# Helix and sheet: fitting a minibinder to a DUF4352 protein

A phenylalanine juts from a greasy helix near the start of our target, a DUF4352 domain-containing protein from *Paludibaculum*. Further along the chain, a β-sheet offers an open edge and a scattering of charged side chains. The starting design, a 71-residue minibinder, reaches across both surfaces.

Target sequence: MKWWLLAFITLASLFLCAAQDQRKQKGALLNVVECKAVRHEDSILLDAKLRNDGEDTIKNVVLTIYFVGPGKKVVATRKTDIDATDIEPGGEAEISLETPFPARTIALRFETRTRMERWIDLKNDGPFPIE

Starting binder: GYEILGLSDRELVLVKRDGDRSRYIAIHPDADDPDEFNVFESDGDDDNDLATSLGVYDRAKLAALLAELAQ

Here is the predicted structure of the unmutated complex.
């Protein structure tokens, strides 16, 4: 067995064992204060607003979008950068995104992290029905 | 075979490059069940592109998938 195959298996096995050990962004809390997801033909038009309800400025936020189907089954996922602008405590950031409509999607759920892979706690993360 | 592109506490991303095209497998722990994983695939050029579910895998099934993809 070649050593890169061994390295692949070792790292993948560590992920399976440690996947729930999440690094958290200290002092960070985001809140989905507005969310409007509307189906337009084969697309979803998403407009949302996040408020920094935490104590520290947050930057380089990545939003993960989970497309939720019947029975709370996740049918697809994608990511979007929110912006490069800092979000001060009490500040807001807007998301405007057009994305393909995955079959059987009925709602959206969100997750936030920094680009450095640190989890950001998110209030009111869904599910948000698609109108 | 697939190579590891990214590894964090919340995501394992695998890539297989085939000429000018790339195929991605993303593995996310389930939000509600710590013993289950959502597995997604994508073959776009943008790492933010939509990735479609291949279903929910338990640890044993996921280990078998990873072993297959490593070859």
């Amino acid at each position: 067995m070649k050593w890169w195959l061994l390295a692949f298996i070792t790292l993948a096995s560590l992920f399976l064992c440690a996947a729930q050990d999440q690094r958290k962004q200290k002092g960070a809390l985001l809140n989905v204060v507005e969310c409007k997801a509307v189906r337009h033909e084969d697309s979803i038009l998403l407009d949302a607003k996040l408020r920094n309800d935490g104590e520290d400025t947050i930057k380089n936020v990545v939003l993960t979008i989970y497309f939720v189907g019947p029975g709370k089954k996740v049918v697809a996922t994608r990511k979007t950068d929110i912006d490069a602008t800092d979000i001060e405590p009490g500040g807001e950031a807007e998301i405007s995104l057009e994305t393909p409509f995955p079959a059987r999607t009925i709602a959206l759920r969100f997750e936030t992290r920094t680009r450095m892979e640190r989890w950001i706690d998110l209030k009111n993360d869904g599910p948000f029905p698609i109108e | 075979g697939y190579e590891i592109l990214g590894l964090s506490d919340r995501e394992l991303v695998l890539v297989k490059r085939d000429g000018d095209r790339s195929r991605y497998i993303a593995i996310h722990p389930d939000a509600d069940d710590p013993d289950e994983f959502n597995v997604f695939e994508s073959d776009g050029d943008d790492d933010n592109d939509l990735a479609t579910s291949l279903g929910v895998y338990d640890r044993a099934k996921l280990a078998a998938l990873l072993a297959e993809l490593a070859q």

Every structure and outcome here is a model's prediction, and experiments might tell a different story. Each step applies one or more edits to the template, meaning the best design so far.

## A loop and the binder's helix

What does D49N do to the starting design? Predicted binding stays about the same. Binder Asp49 sits in a loop and only grazes target Thr77 and Arg78, as does the asparagine. Its charge seems to matter little here, and the template stays.

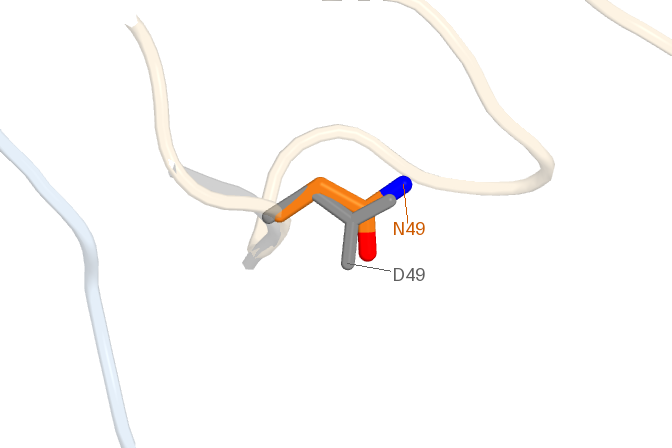
D49N, with no target residue near enough to draw; close-ups show the old side chain in gray, the new one in orange and target residues in blue. The close-ups each come from a single predicted structure, whose polar contacts are dashed; the discussion ignores those that don't recur across predictions.

How does A63Q fare? It is level with the template by the score and is not kept. On the binder's helix, glutamine rests against target Leu16, which alanine hardly reached. Binder Arg10 meanwhile loses its hydrogen bond to target Gln22, perhaps offsetting the new contact.

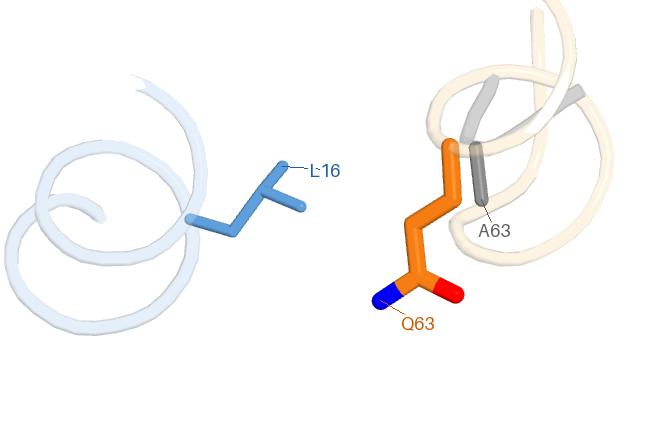
A63Q beside target Leu16.

What about L62Y, one position back? There is no predicted gain or loss, so leucine stays. Tyrosine meets target Leu16 just as leucine does, suggesting room for a ring here but little reward for one.

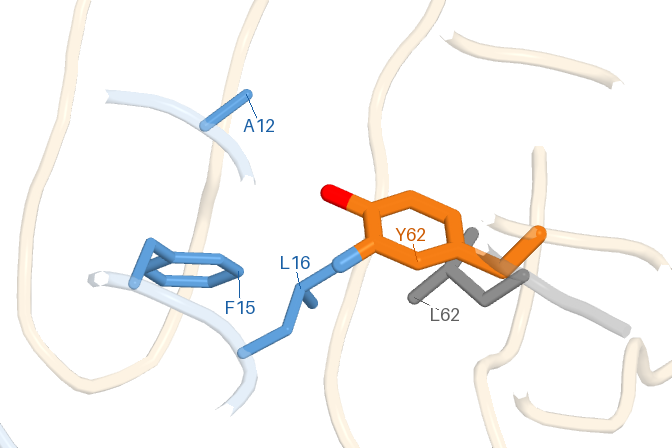
L62Y with target Ala12, Phe15 and Leu16.

## Strands and helix across the site

What happens when I4V, L7F and E11Q arrive together? The variant is predicted to bind more weakly and is dropped. In the binder's first strand, Val4 keeps the contacts with target Phe8 and Leu11, while Phe7 adds target Leu14 to Leu11 and Phe15. On the next strand, binder Glu11's salt bridge to target Lys79 becomes a neutral hydrogen bond. Giving up that charge pair is a plausible cost, though the edits cannot be separated.

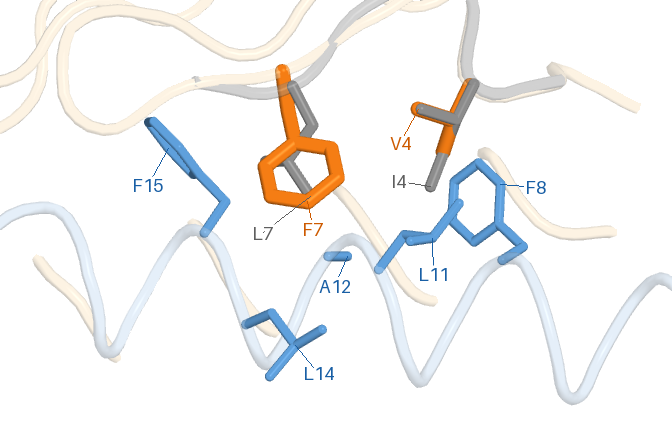
L7F and I4V with target Phe8, Leu11, Leu14 and Phe15.

Where do N48S, R59Q and A70Q take the design? To a predicted loss, leaving the template unchanged. Binder Ser48 still touches target Lys79 from its loop. On the binder's helix, Gln59 lacks arginine's hydrogen bond to the backbone of target Leu16, and Gln70 meets target Trp4 and Leu5 instead of Phe8. Either helix edit could contribute.

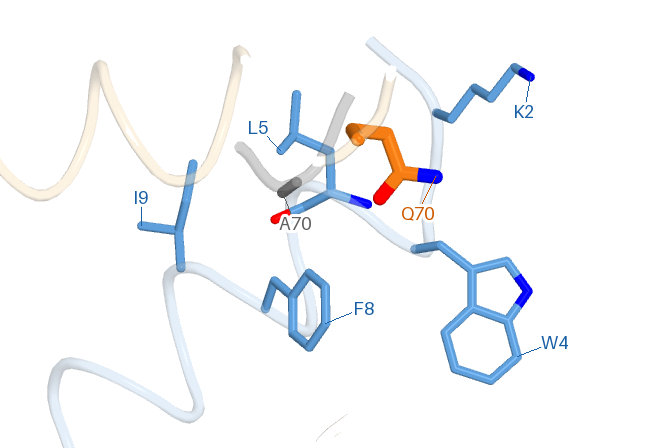
A70Q near target Trp4, Leu5 and Phe8.

How does H28Y compare? It is far inferior by the score and is discarded. Histidine, in the binder's third strand, both leans on target Tyr66 and hydrogen-bonds to it. Tyrosine merely brushes Tyr66, Thr77 and Lys79. The compact histidine ring probably places a polar nitrogen where a longer aromatic side chain cannot supply a substitute.

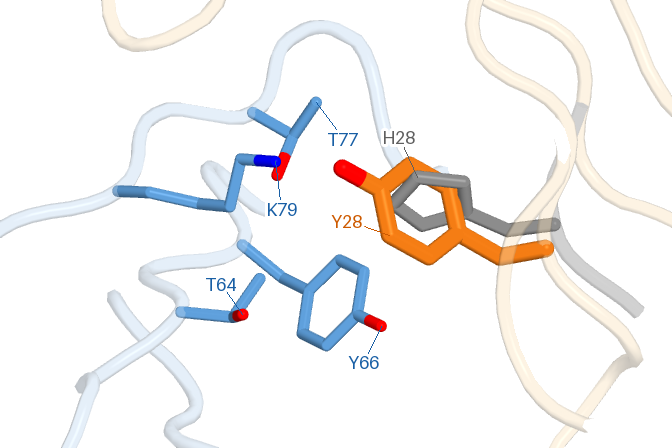
H28Y with target Thr64, Tyr66, Thr77 and Lys79.

What does A63E do? Predicted binding is essentially unchanged, and alanine remains. Like glutamine before it, glutamate reaches target Leu16, while binder Leu66 loses touch with that residue. Position 63 appears tolerant of longer polar side chains, charged or not.

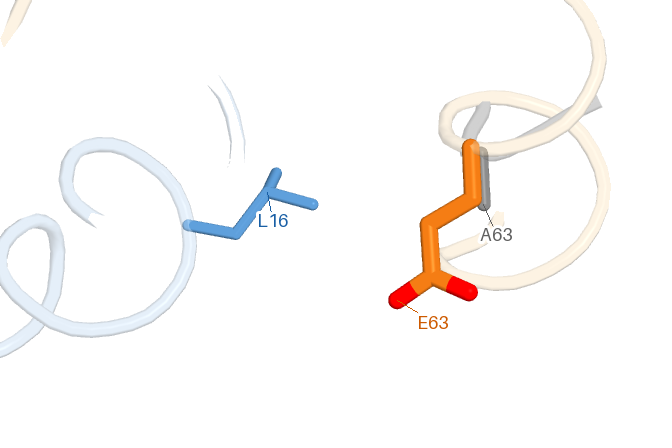
A63E beside target Leu16.

And Y2I, H28W and L62W in combination? They bring a large predicted loss and are set aside. The model cannot place this binder reliably, so the new contacts are unknown. Previously, binder Tyr2 skimmed target Phe8, His28 bonded to target Tyr66, and Leu62 lay against target Leu16. The H28Y result makes tryptophan at 28 a suspect, without clearing the other edits.

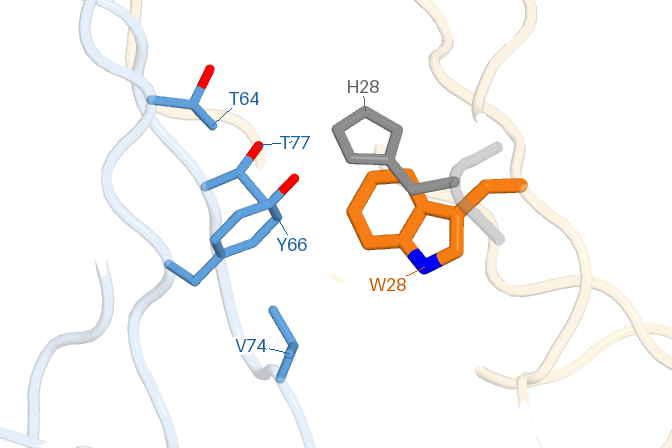
H28W among target Thr64, Tyr66, Val74 and Thr77.

## The first strands and their neighbors

What follows from L12V? The binder is predicted to bind more weakly, so leucine is retained. From the second strand, binder Leu12 reaches target Ala12 and Phe15. Valine holds no lasting contact, and the binder shifts on the target. Being hydrophobic is apparently not enough: the side chain also needs the length to reach the helix.

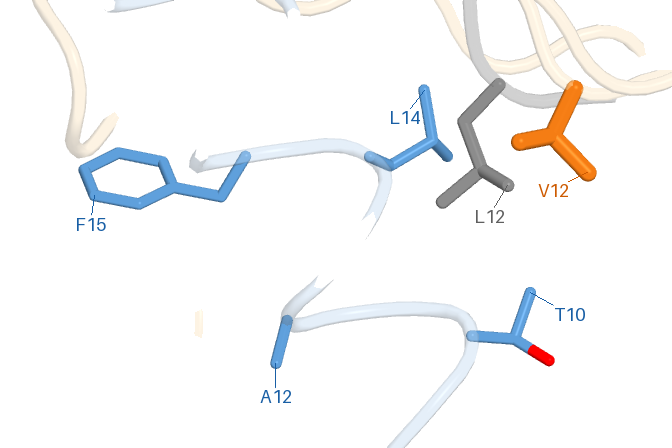
L12V with target Ala12, Leu14 and Phe15.

How do G6K, L7Q and L50I fare as a set? The design is predicted to bind more tightly and becomes the template. In the first strand, binder Lys6 forms a salt bridge with target Glu117 where glycine had no stable contact, though it also approaches the positive Lys79 and Arg113. Binder Gln7 stays against target Phe15 and hydrogen-bonds to the backbone of target Leu11.

In its loop, binder Ile50 keeps target Phe67 and Pro102 while trading Ala76 for Arg78 and Pro100. The new polar bonds and the rearranged packing could each help, and no edit can claim the credit alone.

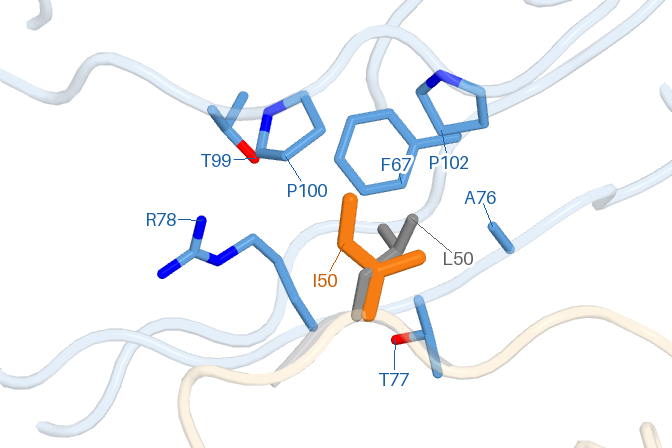
L50I with target Phe67, Ala76, Arg78, Pro100 and Pro102.

What does S8A do to this new template? It yields a predicted gain and is carried forward. Alanine touches target Glu117 as serine did, and binder Lys6 now lies against that glutamate in addition to pairing with its charge. Removing the hydroxyl may let this part of the first strand settle closer, although the contacts change only subtly.

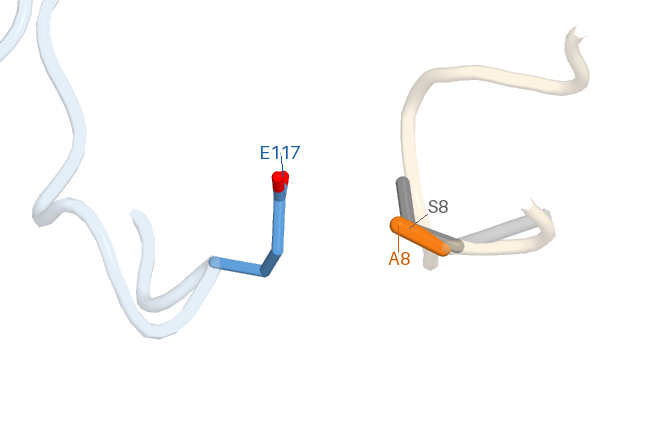
S8A beside target Glu117.

## Along the target's sheet

What comes of R10Q, F40Y and D47L? The variant is predicted to bind far more weakly, has no dependable placement, and is dropped. In the template, binder loop residue Arg10 pairs with target Glu111 and touches Gln22 and Trp119. Binder Phe40, in the fourth strand, covers target Tyr66, Val74, Ala76 and Thr77, while binder Asp47 hardly meets target Lys79. Losing the salt bridge or crowding a hydroxyl into the phenylalanine's site might explain the result.

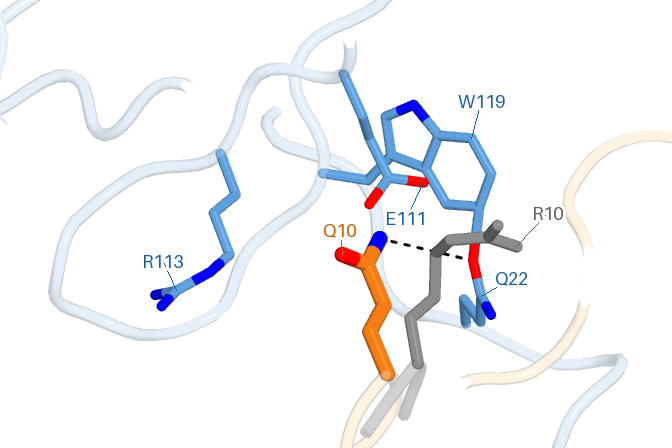
R10Q with target Gln22, Glu111, Arg113 and Trp119.

How about S53D? This is a large predicted loss, with no trustworthy docked arrangement, so serine stays. Binder Ser53 lies in the fifth strand, pairs backbone to backbone with target Val75, and hydrogen-bonds to the backbone of target Val74. Aspartate is a poor strand former and cannot donate a side-chain hydrogen bond. Its charge may also be unwelcome beside those valines.

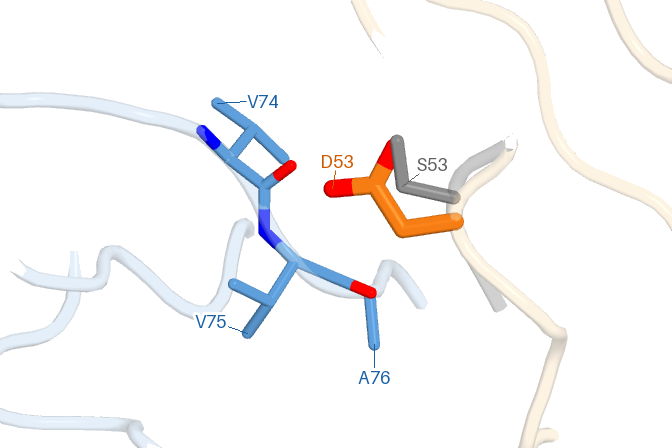
S53D laid onto the template's pose, with target Val74, Val75 and Ala76.

What is the effect of L14D, P34S and F40S? The result is far inferior by the score and is not kept. The binder's position is too uncertain to read contacts from. Binder Leu14, in the second strand, had rested on target Phe8, while loop residue Pro34 had no persistent partner. Putting a charge by that target ring and removing binder Phe40's ring from the sheet could both be costly, but neither is tested alone.

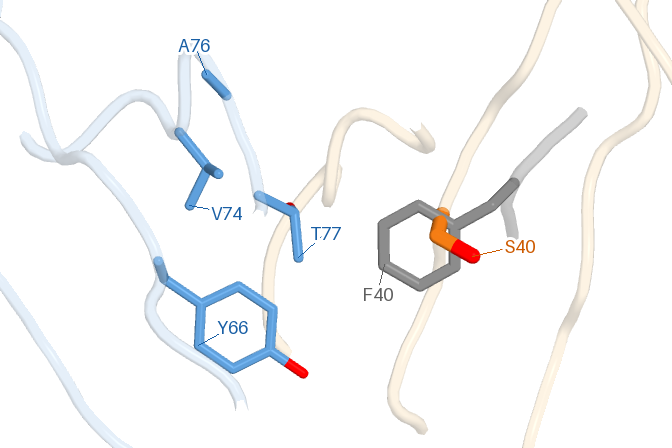
F40S with target Tyr66, Val74, Ala76 and Thr77.

## Around the target's helix

What does Y2M do near the binder's N-terminus? It is predicted to bind more weakly, and tyrosine remains. Methionine actually makes fuller contact with target Phe8. Elsewhere, binder Gln7 loses its bond to the backbone of target Leu11, and binder Leu12 leaves target Ala12. Those changes may outweigh the added packing, though the contacts offer no clear cause.

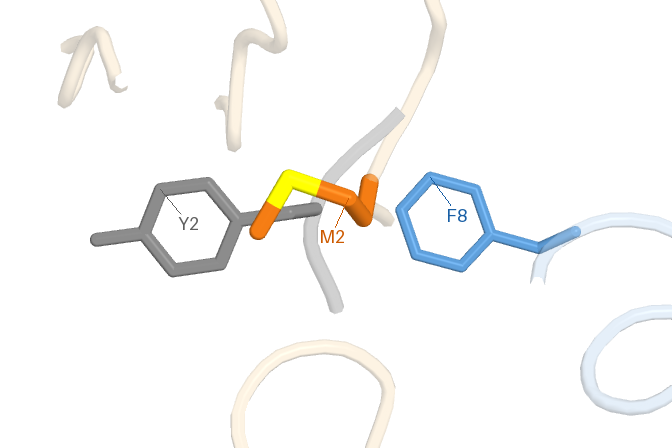
Y2M beside target Phe8.

How does R59L turn out? It is inferior by the score and is left behind. Binder Arg59 hydrogen-bonds to the backbone of target Leu16, near the end of the target's helix, whereas leucine finds no regular partner. Glutamine lost the same bond earlier, which suggests that the position needs both a hydrogen-bond donor and arginine's reach.

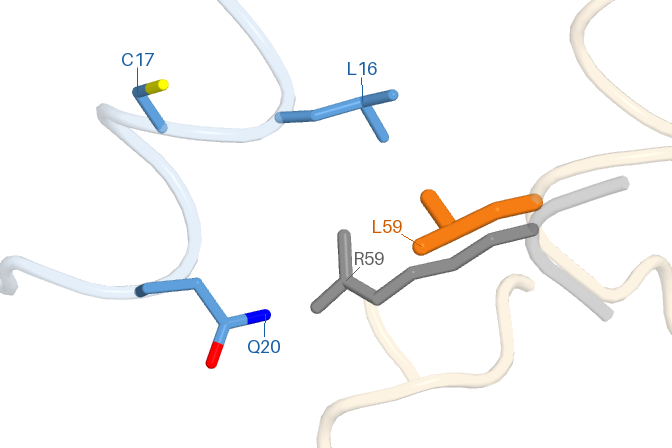
R59L with target Leu16, Cys17 and Gln20.

What about A8F, I27V and L66W together? They produce a large predicted loss, so the template stands. The binder's new Phe8 touches target Arg113 and Glu117, its Val27 loses isoleucine's hold on target Phe15, and its Trp66 meets target Leu5 instead of Ala12 and Leu16. The whole binder shifts, and its Lys6 no longer pairs with target Glu117. Added bulk in two places and lost reach in another could all contribute.

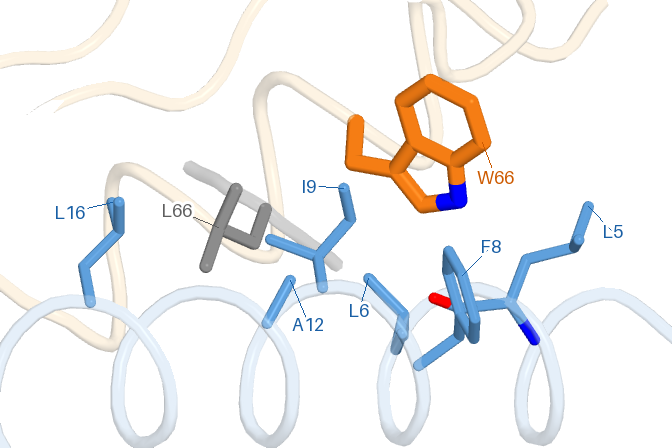
L66W with target Leu5, Phe8, Ala12 and Leu16.

Where does L66F land? It roughly ties with the template by the score and is not adopted. On the binder's helix, phenylalanine keeps target Ala12 and Leu16 and adds Ser13. A ring of this size seems to fit, but extra contact does not guarantee a predicted gain.

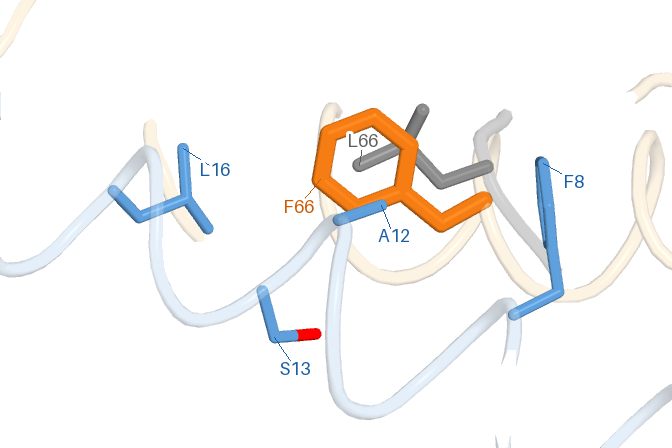
L66F with target Phe8, Ala12, Ser13 and Leu16.

## The loop after the third strand

What does A31M do? It is predicted to bind more tightly and joins the template. Binder Ala31 only just reached target Arg109 and Glu111. Methionine lies against both and against target Tyr66, and neighboring binder Asp32 gains a salt bridge with Arg109. A long, flexible side chain probably fills space over the sheet and may steady the loop for that pairing.

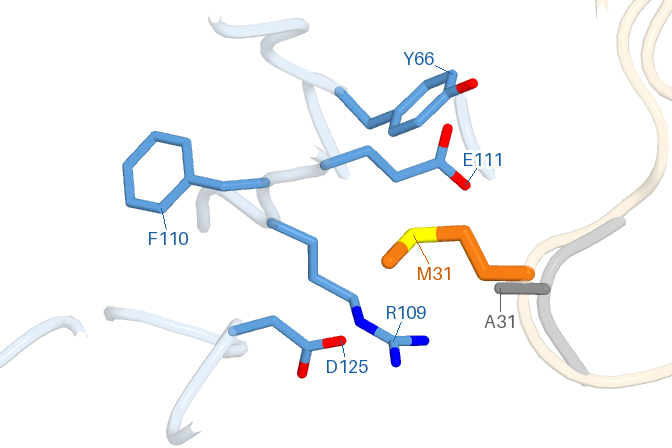
A31M with target Tyr66, Arg109 and Glu111.

## What this target wants

The best design carries G6K, L7Q, S8A, A31M and L50I. It is far superior to the start by the score, and its interface is modelled with confidence.

Final binder: GYEILKQADRELVLVKRDGDRSRYIAIHPDMDDPDEFNVFESDGDDDNDIATSLGVYDRAKLAALLAELAQ

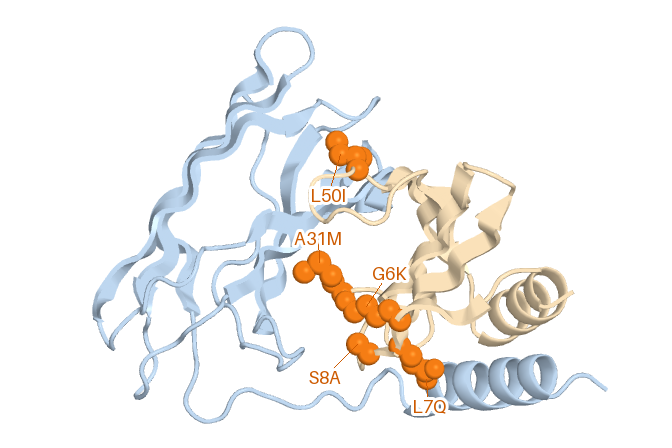
The final complex, with the target in pale blue, the binder in pale orange and side chains that differ from the start as orange spheres.

Along the target's helix, the predictions favor hydrophobic side chains with enough reach. Binder Leu12, Ile27, Pro29 and Phe37 gather around target Phe15, binder Ile4 and Leu14 cover target Phe8, and binder Leu62 and Leu66 meet target Leu16. Binder Arg59 adds a long hydrogen-bond donor at the helix end.

On the sheet, they favor histidine at binder position 28 and methionine at 31, both against target Tyr66, with Phe40 alongside. Binder Ala51 and Ser53 pair their backbones with the target's strand edge, where the small, uncharged serine fits well. A small alanine suits position 8.

Around these sit complementary charges: binder Lys6 with target Glu117, Arg10 with Glu111, Glu11 with Lys79, and Asp32 with Arg109. None of these pairs is tested in isolation.

The predictions argue against larger rings at binder position 28, aspartate at 53, shorter side chains at 12 or 59, and methionine at 2. The edits tried singly at 49, 62, 63 and 66 are tolerated, but bring no predicted gain.